# Fitting a nanobody to a Sigma-70-like protein

How can one binder satisfy a surface that is oily in one place and charged in the next? This site on the Sigma-70-like protein from Dinghuibacter silviterrae combines helices bearing hydrophobic, polar and charged side chains with a proline-containing loop. A binder must cover the greasy parts while giving buried polar groups partners to replace water.

The target, possibly one domain of the protein: MDMSIQKTPEHDLSDLLTGIRKGDLFAFKKVVALYQDFVNEACFAVLRNKDQAIEAGSRVFQMLWDNRSDISSRTLIKTYLTMAAYEVCKAQRRGSVPETPAIIPREKRTVRR

The starting nanobody: QVQLVESGGGLVQAGGSLRLSCAASGFTVETRFIYWYRQAPGKEREWVAAIFVLVDLTRYADSVKGRFTISRDNAKNTVYLQMNSLKPEDTAVYYCNVLRIGFGGSAVDYWGQGTQVTVSA

Computed backbone of the complex, before any changes:
Amino acid sequence: MDMSIQKTPEHDLSDLLTGIRKGDLFAFKKVVALYQDFVNEACFAVLRNKDQAIEAGSRVFQMLWDNRSDISSRTLIKTYLTMAAYEVCKAQRRGSVPETPAIIPREKRTVRR
Amino acid sequence: QVQLVESGGGLVQAGGSLRLSCAASGFTVETRFIYWYRQAPGKEREWVAAIFVLVDLTRYADSVKGRFTISRDNAKNTVYLQMNSLKPEDTAVYYCNVLRIGFGGSAVDYWGQGTQVTVSA
């Protein structure tokens, strides 16, 4: 039985992102499983080569892990991964090291008043 | 400081096997993504395999999938590339690599000196 059926996707993702920030390897592995196809397709759109896209995708998840202290439950994870994919693919074409995205995309706060 | 040393290369007949080692010092492989690349004469360096060591999350290039297996020994701070069913097209210098994001967001790329693999027909 898949116990995850009992939770909403938003709630599960919030817990996973919080876990990643704290260095929870299980949370990281689940995020990789959820988003690896998304990341690979984003990289393929730039690189047009399957092996290069899979290589780049590994670098994207490495970037997420290495910068996990900047991740929170409010991080827009798909936007972050897309920005990271662009930086990784750009660097890979140039034979250089990728740069971390300059801005960590987050949910906007609702303004009261 | 950070150093990667590849070993285990050599000359082997097509169909044979070799195991490469990537021994690391100056950092712990257990918490890192470690990559294998190769470069044949006159060709650009190409990616072969990757591992995130802590959870054995592995990825392979299509040309080696099913023939090569990446693994690790945390006690020896070493990553391995088991290469089976070797083909002449696998002839190359094999490198291991770790990428670290430095303080202030800069990244530092570390490479070993490589180990030669030659596969004779």

All structures and binding effects here come from computed models of the complex, not from measurements. Each variant is compared with its parent, the best design so far. Numbering runs sequentially along each chain, without an antibody scheme.

## E30S

Binder Glu30, in the CDR1 loop, has no stable target contact. Does changing it to serine matter?

Prediction: The modelled interface improves, and E30S is kept. Ser30 finds no partner either, so the effect is probably indirect. Binder Tyr35 gains a hydrogen bond to target Ser58 and binder Ile101 meets target Met63, although binder Phe33 leaves target Phe61.

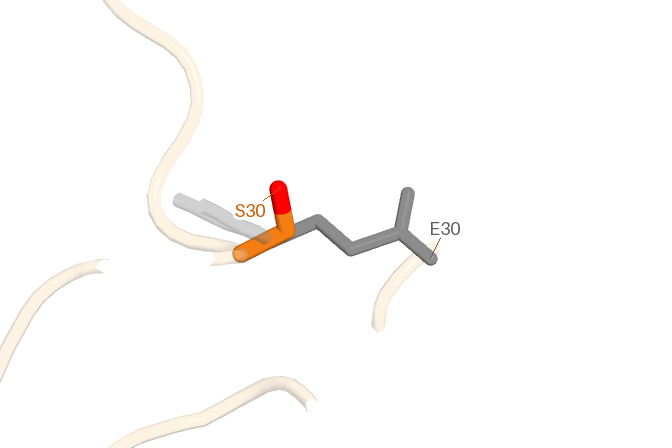
E30S, with the old side chain gray and the new orange; target residues, blue in other close-ups, are too distant to appear. Only one of the repeated predictions is pictured each time, with dashes for its possible hydrogen bonds; the text follows the consensus of the predictions, so the two can differ.

## L99P

Binder Leu99, in CDR3, rests against target Arg59 and Pro98. What does proline do here?

Prediction: This variant comes out behind. Pro99 retains only the Arg59 contact, and binder Tyr35 loses its bond to target Ser58. Proline may lack the reach or constrain the loop.

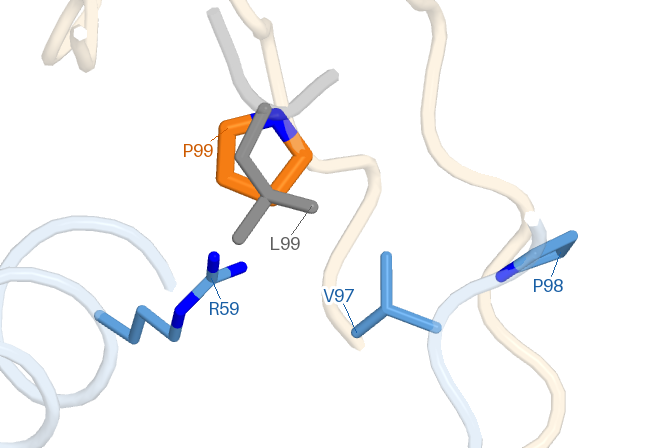
L99P beside target Arg59, Val97 and Pro98.

## F52M

In CDR2, binder Phe52 sits against target Leu25, Phe28 and Trp65. How does methionine compare?

Prediction: The modelled interface deteriorates. Met52 makes no lasting contact, suggesting that this patch suits a flat ring better than a flexible hydrophobic chain.

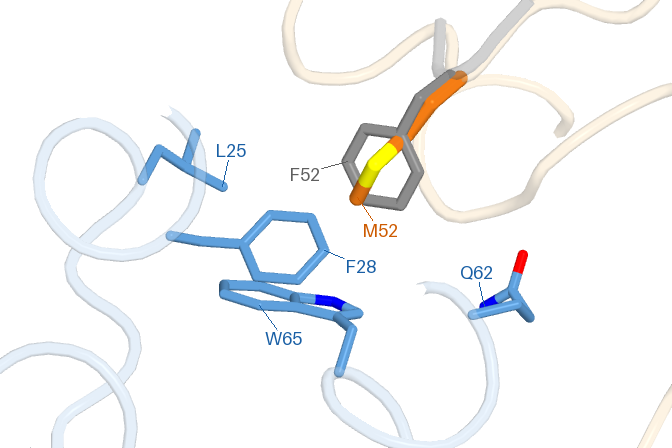
F52M with target Leu25, Phe28, Gln62 and Trp65.

## F33Y and L57V

Binder Phe33 (CDR1) touches target Ser58 and Gln62, with a backbone hydrogen bond to the latter. Binder Leu57 (CDR2) touches target Lys29 and Val32. What if they become tyrosine and valine?

Prediction: The pair falls far behind, and the nanobody cannot be placed reliably. This variant alone cannot say which mutation is responsible.

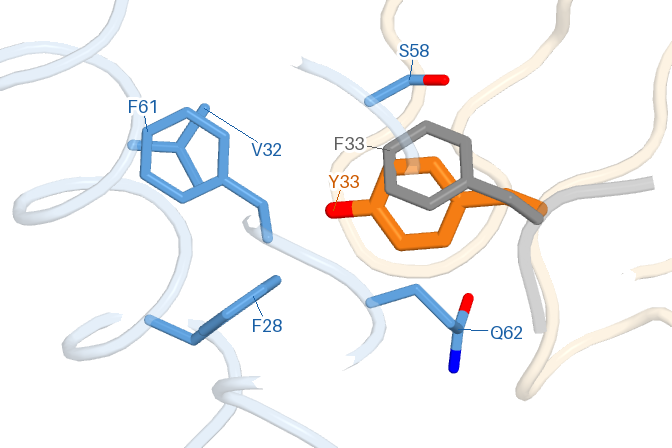
F33Y among target Phe28, Val32, Ser58, Phe61 and Gln62.

## F52Y

Tyrosine adds a hydroxyl to binder Phe52. How does that suit its target neighbours, Leu25, Phe28 and Trp65?

Prediction: The modelled interface deteriorates sharply, leaving no trustworthy arrangement. The hydroxyl may lack room or a polar partner.

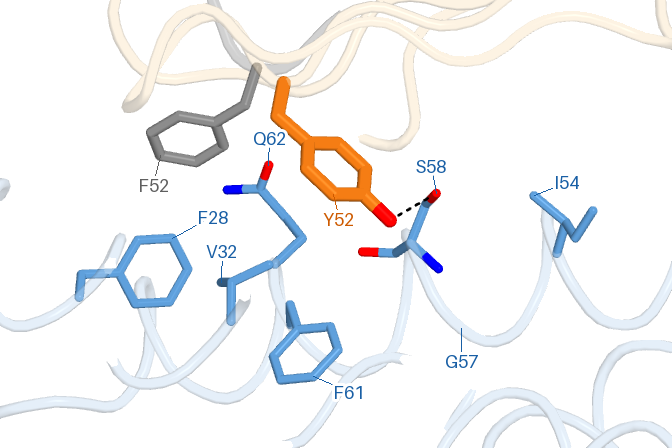
F52Y near target Phe28, Val32, Ser58 and Phe61.

## F33Y

What happens when tyrosine replaces binder Phe33, against target Ser58 and Gln62, with no accompanying mutation?

Prediction: The variant lands far behind, with no dependable placement. F33Y is thus enough to explain the earlier pair's loss, perhaps because its hydroxyl crowds the target helix.

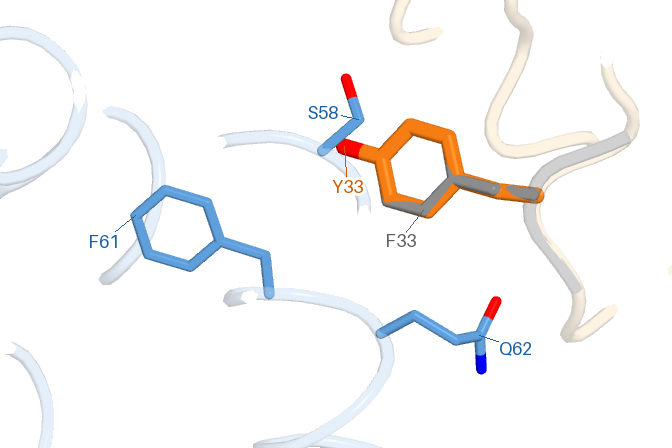
F33Y with target Ser58, Phe61 and Gln62.

## D109Q

Binder Asp109, in CDR3, contacts Val97 in the target loop. What comes of a longer, neutral glutamine?

Prediction: It comes out far behind. Gln109 only grazes target Ser96, and the nanobody shifts. CDR3 gains contacts elsewhere, but binder Phe52 leaves target Leu25 and binder Asn97 loses its hydrogen bond to target Arg59. Aspartate may help keep this parent aligned.

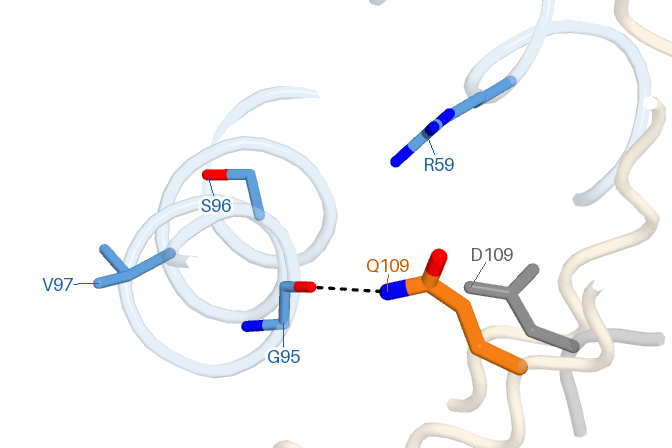
D109Q near target Arg59, Gly95, Ser96 and Val97.

## L57G and S106Y

Binder Leu57 lies against target Lys29 and Val32, while binder Ser106 in CDR3 has no regular partner. What if the first shrinks to glycine and the second grows to tyrosine?

Prediction: The modelled interface deteriorates greatly, and its geometry becomes uncertain. Lost leucine packing is a plausible cause, but so is the added bulk.

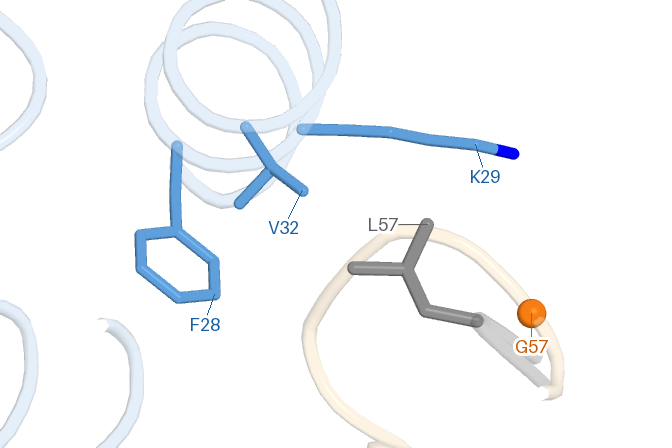
L57G, overlaid on the parent's pose, with target Phe28, Lys29 and Val32.

## L54P

Binder Leu54, in CDR2, touches target Leu25. How does proline fare here?

Prediction: It comes out far ahead, and L54P joins E30S in the parent. Pro54 still touches Leu25. Binder Phe33 reaches target Phe28, and binder Tyr35 gains hydrogen bonds to target Gln62 and the Ser58 backbone. Binder Thr31 loses contacts, as does binder Arg32, whose salt bridge to target Asp66 breaks. Proline restricts the backbone and may favor a loop shape that seats nearby residues better.

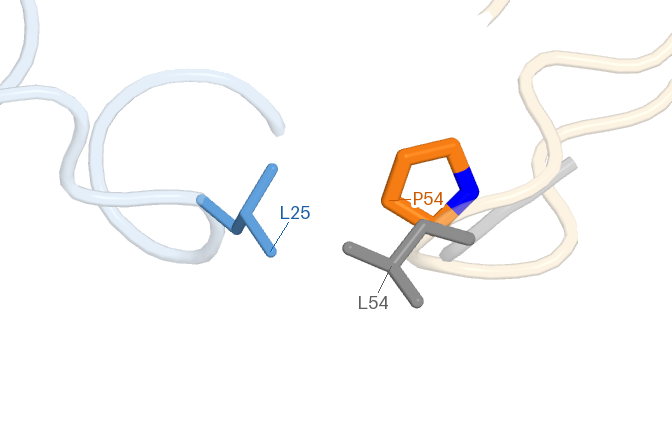
L54P beside target Leu25.

## F52V and V55E

Binder Phe52 covers target Leu25, Phe28 and Trp65, and binder Val55 meets target Leu25 and Lys29. What do valine and glutamate, respectively, bring?

Prediction: The variant trails far behind, without a credible docking geometry. Glutamate could in principle pair with Lys29, but losing the ring or putting charge beside Leu25 may cost more.

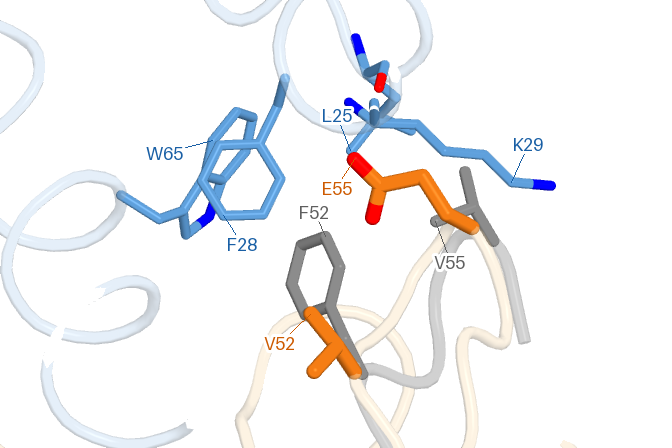
F52V and V55E, overlaid on the parent's pose, with target Leu25, Phe28, Lys29 and Trp65.

## L99I and I101D

Binder Leu99 touches target Arg59, Val97 and Pro98, and binder Ile101 touches target Met63. They also make backbone hydrogen bonds to target Gln62 and Asp66, respectively. What if they become isoleucine and aspartate?

Prediction: The result is about level, so the parent stays. Ile99 only brushes Arg59, and Asp101 has no stable partner. Renewed contacts from binder Thr31 to target Gln62 and Trp65 may offset the losses.

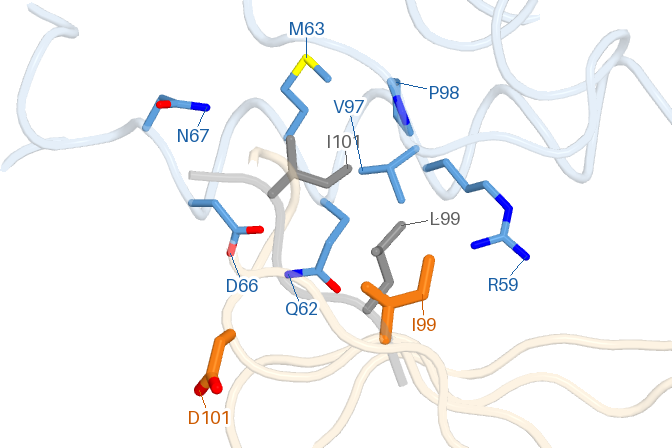
L99I and I101D with target Arg59, Gln62, Met63, Asp66 and Pro98.

## I101F and G105R

Binder Ile101 contacts target Met63 and Asp66, while binder Gly105 skims target Glu99 and Thr100. How do phenylalanine and arginine fit these CDR3 positions?

Prediction: The modelled interface improves, and both mutations are carried forward. Phe101 lies against target Gln62, Met63, Asp66 and Pro98. Arg105 touches target Ala102 and forms a backbone-to-backbone hydrogen bond with Thr100. Together they appear to tie CDR3 to both helix and loop, though this variant cannot divide the credit.

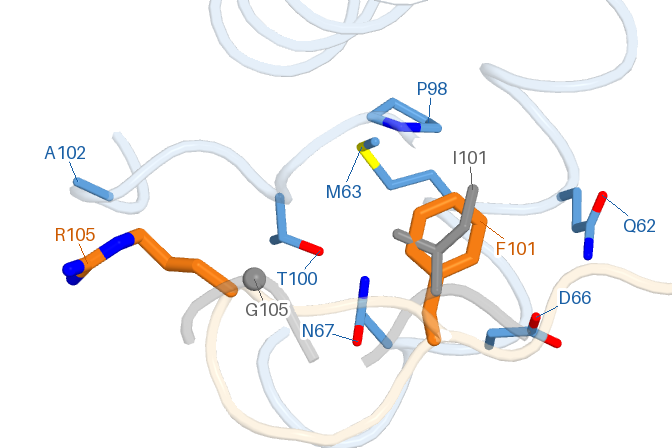
I101F and G105R with target Gln62, Met63, Asp66, Pro98, Thr100 and Ala102.

## F101V

Binder Phe101 now spans target Gln62, Met63, Asp66 and Pro98. What changes with valine?

Prediction: Valine comes out behind. It keeps only the Asp66 contact, and binder Arg105 loses its hold on the target loop. The ring may help position the rest of CDR3.

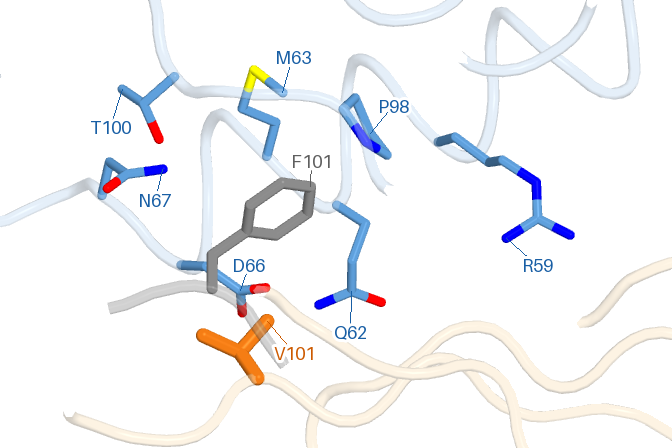
F101V with target Gln62, Met63, Asp66, Pro98 and Thr100.

## F52R and R100Q

Binder Phe52 faces target Leu25, Phe28 and Trp65, whereas binder Arg100 in CDR3 just reaches target Asp66. What follows from arginine at 52 and glutamine at 100?

Prediction: The modelled interface deteriorates severely, and no reliable complex emerges. Charge in the hydrophobic patch is the likely problem, although R100Q is not tested separately.

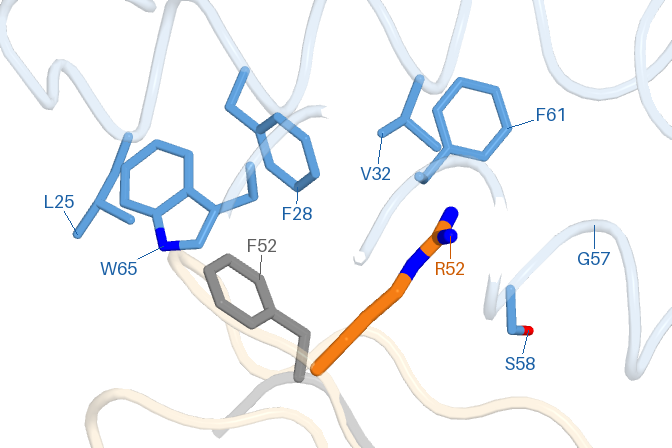
F52R, overlaid on the parent's pose, with target Leu25, Phe28, Phe61 and Trp65.

## R59G

The binder's own Arg59, in CDR2, hydrogen-bonds to target Gln36 and leans on target Ile54. What if glycine takes its place?

Prediction: The variant drops far behind. Gly59 keeps neither contact, suggesting that arginine's long stem and polar tip help secure this region.

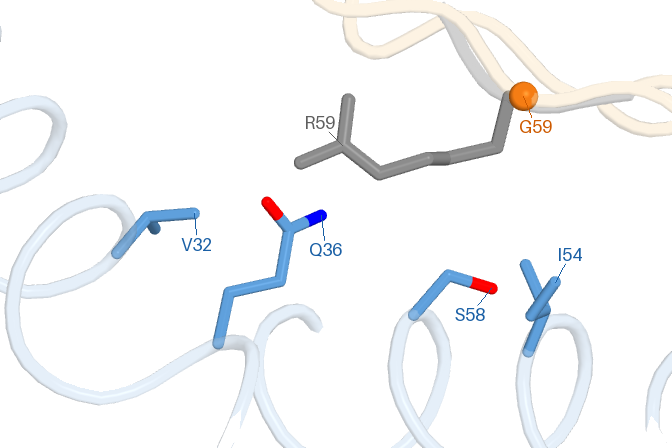
R59G with target Val32, Gln36, Ile54 and Ser58.

## A107F and D109Q

In CDR3, binder Ala107 lightly contacts target Val97 and Pro98, and binder Asp109 rests on Val97. How do phenylalanine and glutamine fare together?

Prediction: Little changes overall, and neither mutation is kept. Phe107 reaches target Met63, Asp66, Pro98 and Thr100, while binder Phe101 gives up target Gln62, Met63 and Pro98, so the rings seem to compete. Gln109 retains the Val97 contact. Its earlier penalty apparently depends on the surrounding sequence.

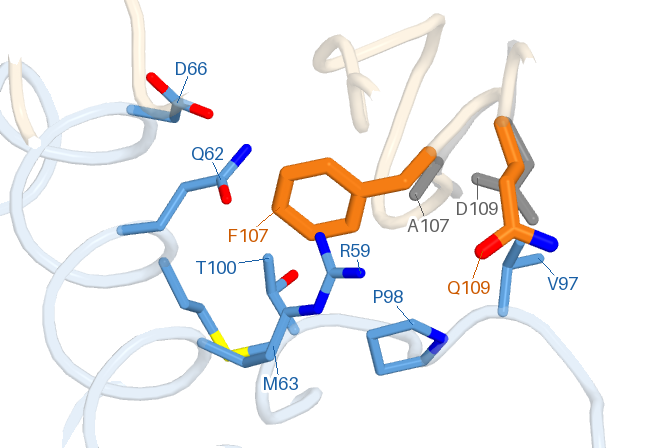
A107F and D109Q with target Met63, Asp66, Val97, Pro98 and Thr100.

## R59K

Binder Arg59 engages target Gln36 and Ile54. How does lysine, also positive, compare?

Prediction: Lysine comes out far behind, despite keeping both contacts. Its own contacts do not explain the loss. Elsewhere, binder Phe33 and Tyr35 give up the interactions gained with L54P, hinting at altered seating.

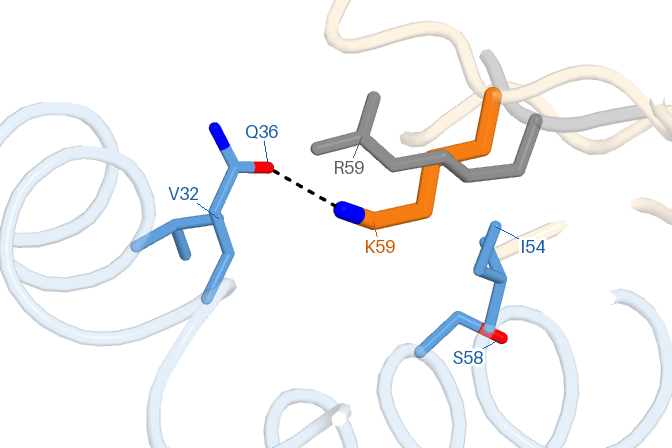
R59K with target Val32, Gln36, Ile54 and Ser58.

## F101I

Binder Phe101 contacts target Gln62, Met63, Asp66 and Pro98. What if it returns to isoleucine while binder Arg105 stays?

Prediction: The modelled interface deteriorates steeply, and Ile101 holds no consistent contact. This reversal separates the earlier pair: G105R does not deliver the gain without the ring, which probably bridges helix and loop.

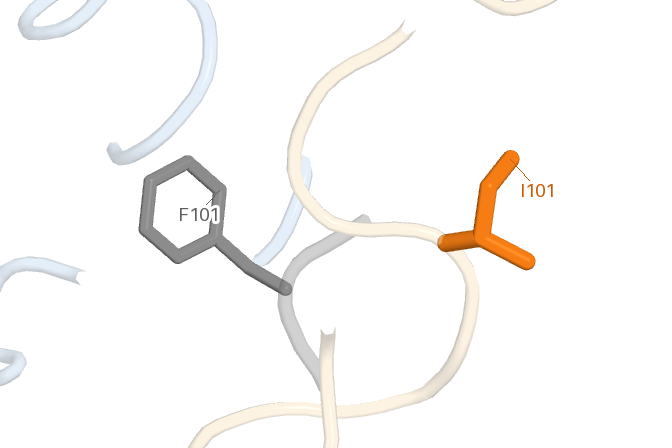
F101I, with the parent overlaid on the new pose and no target residue near enough to draw.

## Y35L

Binder Tyr35, in CDR1, lies along target Ser58 and Arg59, hydrogen-bonding to the backbone there and to target Gln62. What does leucine make of this spot?

Prediction: It finishes far behind. Leu35 merely grazes target Glu55, and binder Asn97 and Leu99 lose hydrogen bonds too. Lacking tyrosine's reach and hydroxyl, leucine probably cannot sustain this polar network.

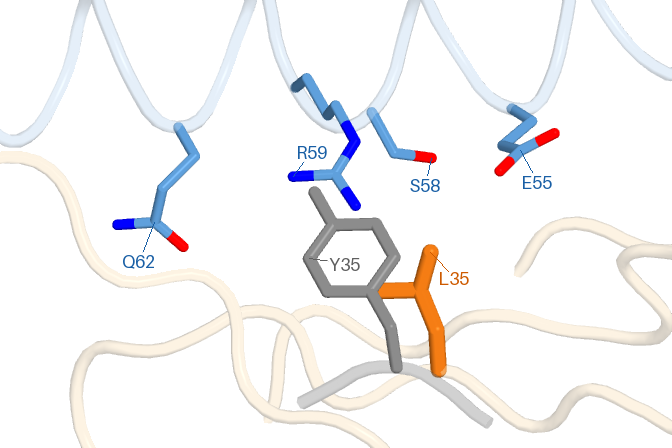
Y35L with target Glu55, Ser58, Arg59 and Gln62.

## What this target wants

The best design carries E30S, L54P, I101F and G105R. It comes out far ahead of the start in the prediction, with a confidently modelled interface.

Its sequence: QVQLVESGGGLVQAGGSLRLSCAASGFTVSTRFIYWYRQAPGKEREWVAAIFVPVDLTRYADSVKGRFTISRDNAKNTVYLQMNSLKPEDTAVYYCNVLRFGFGRSAVDYWGQGTQVTVSA

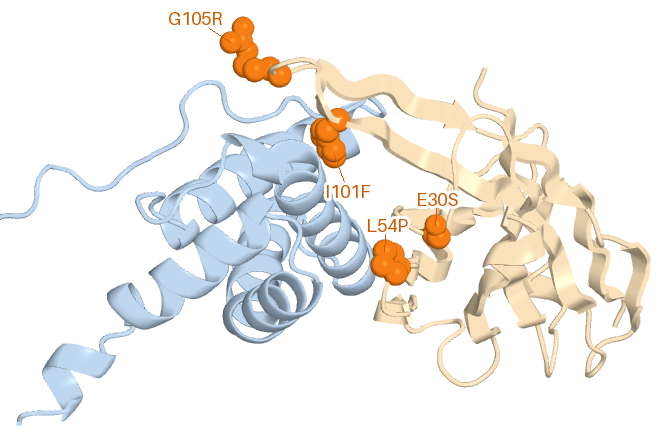
The final complex, with the target pale blue, the binder pale orange and side chains that differ from the start as orange spheres.

The predictions favor phenylalanine at binder positions 52, 33 and 101. The first covers target Leu25, Phe28 and Trp65, the second meets target Phe28, Phe61 and Gln62, and the third links target Met63 to Pro98. For polar contacts, they favor binder Tyr35 beside target Ser58 and Gln62, and binder Arg59 beside target Gln36. Binder Pro54 and Ser30 seem to help indirectly, while Arg105 reaches the target loop when Phe101 is present.

The binder's framework also contributes, though it is never varied: Tyr37 hydrogen-bonds to target Glu55 and Arg59, Trp47 covers target Ile54, and Asp62 forms a salt bridge with target Lys50.

In the binder, the models argue against adding a hydroxyl at 33 or 52, removing the ring at 35, 52 or 101, and placing proline at 99. Changing Asp109 is risky, and even lysine is a poor substitute for Arg59. Predicted binding at this site seems to depend on exact side-chain shape as well as chemical class.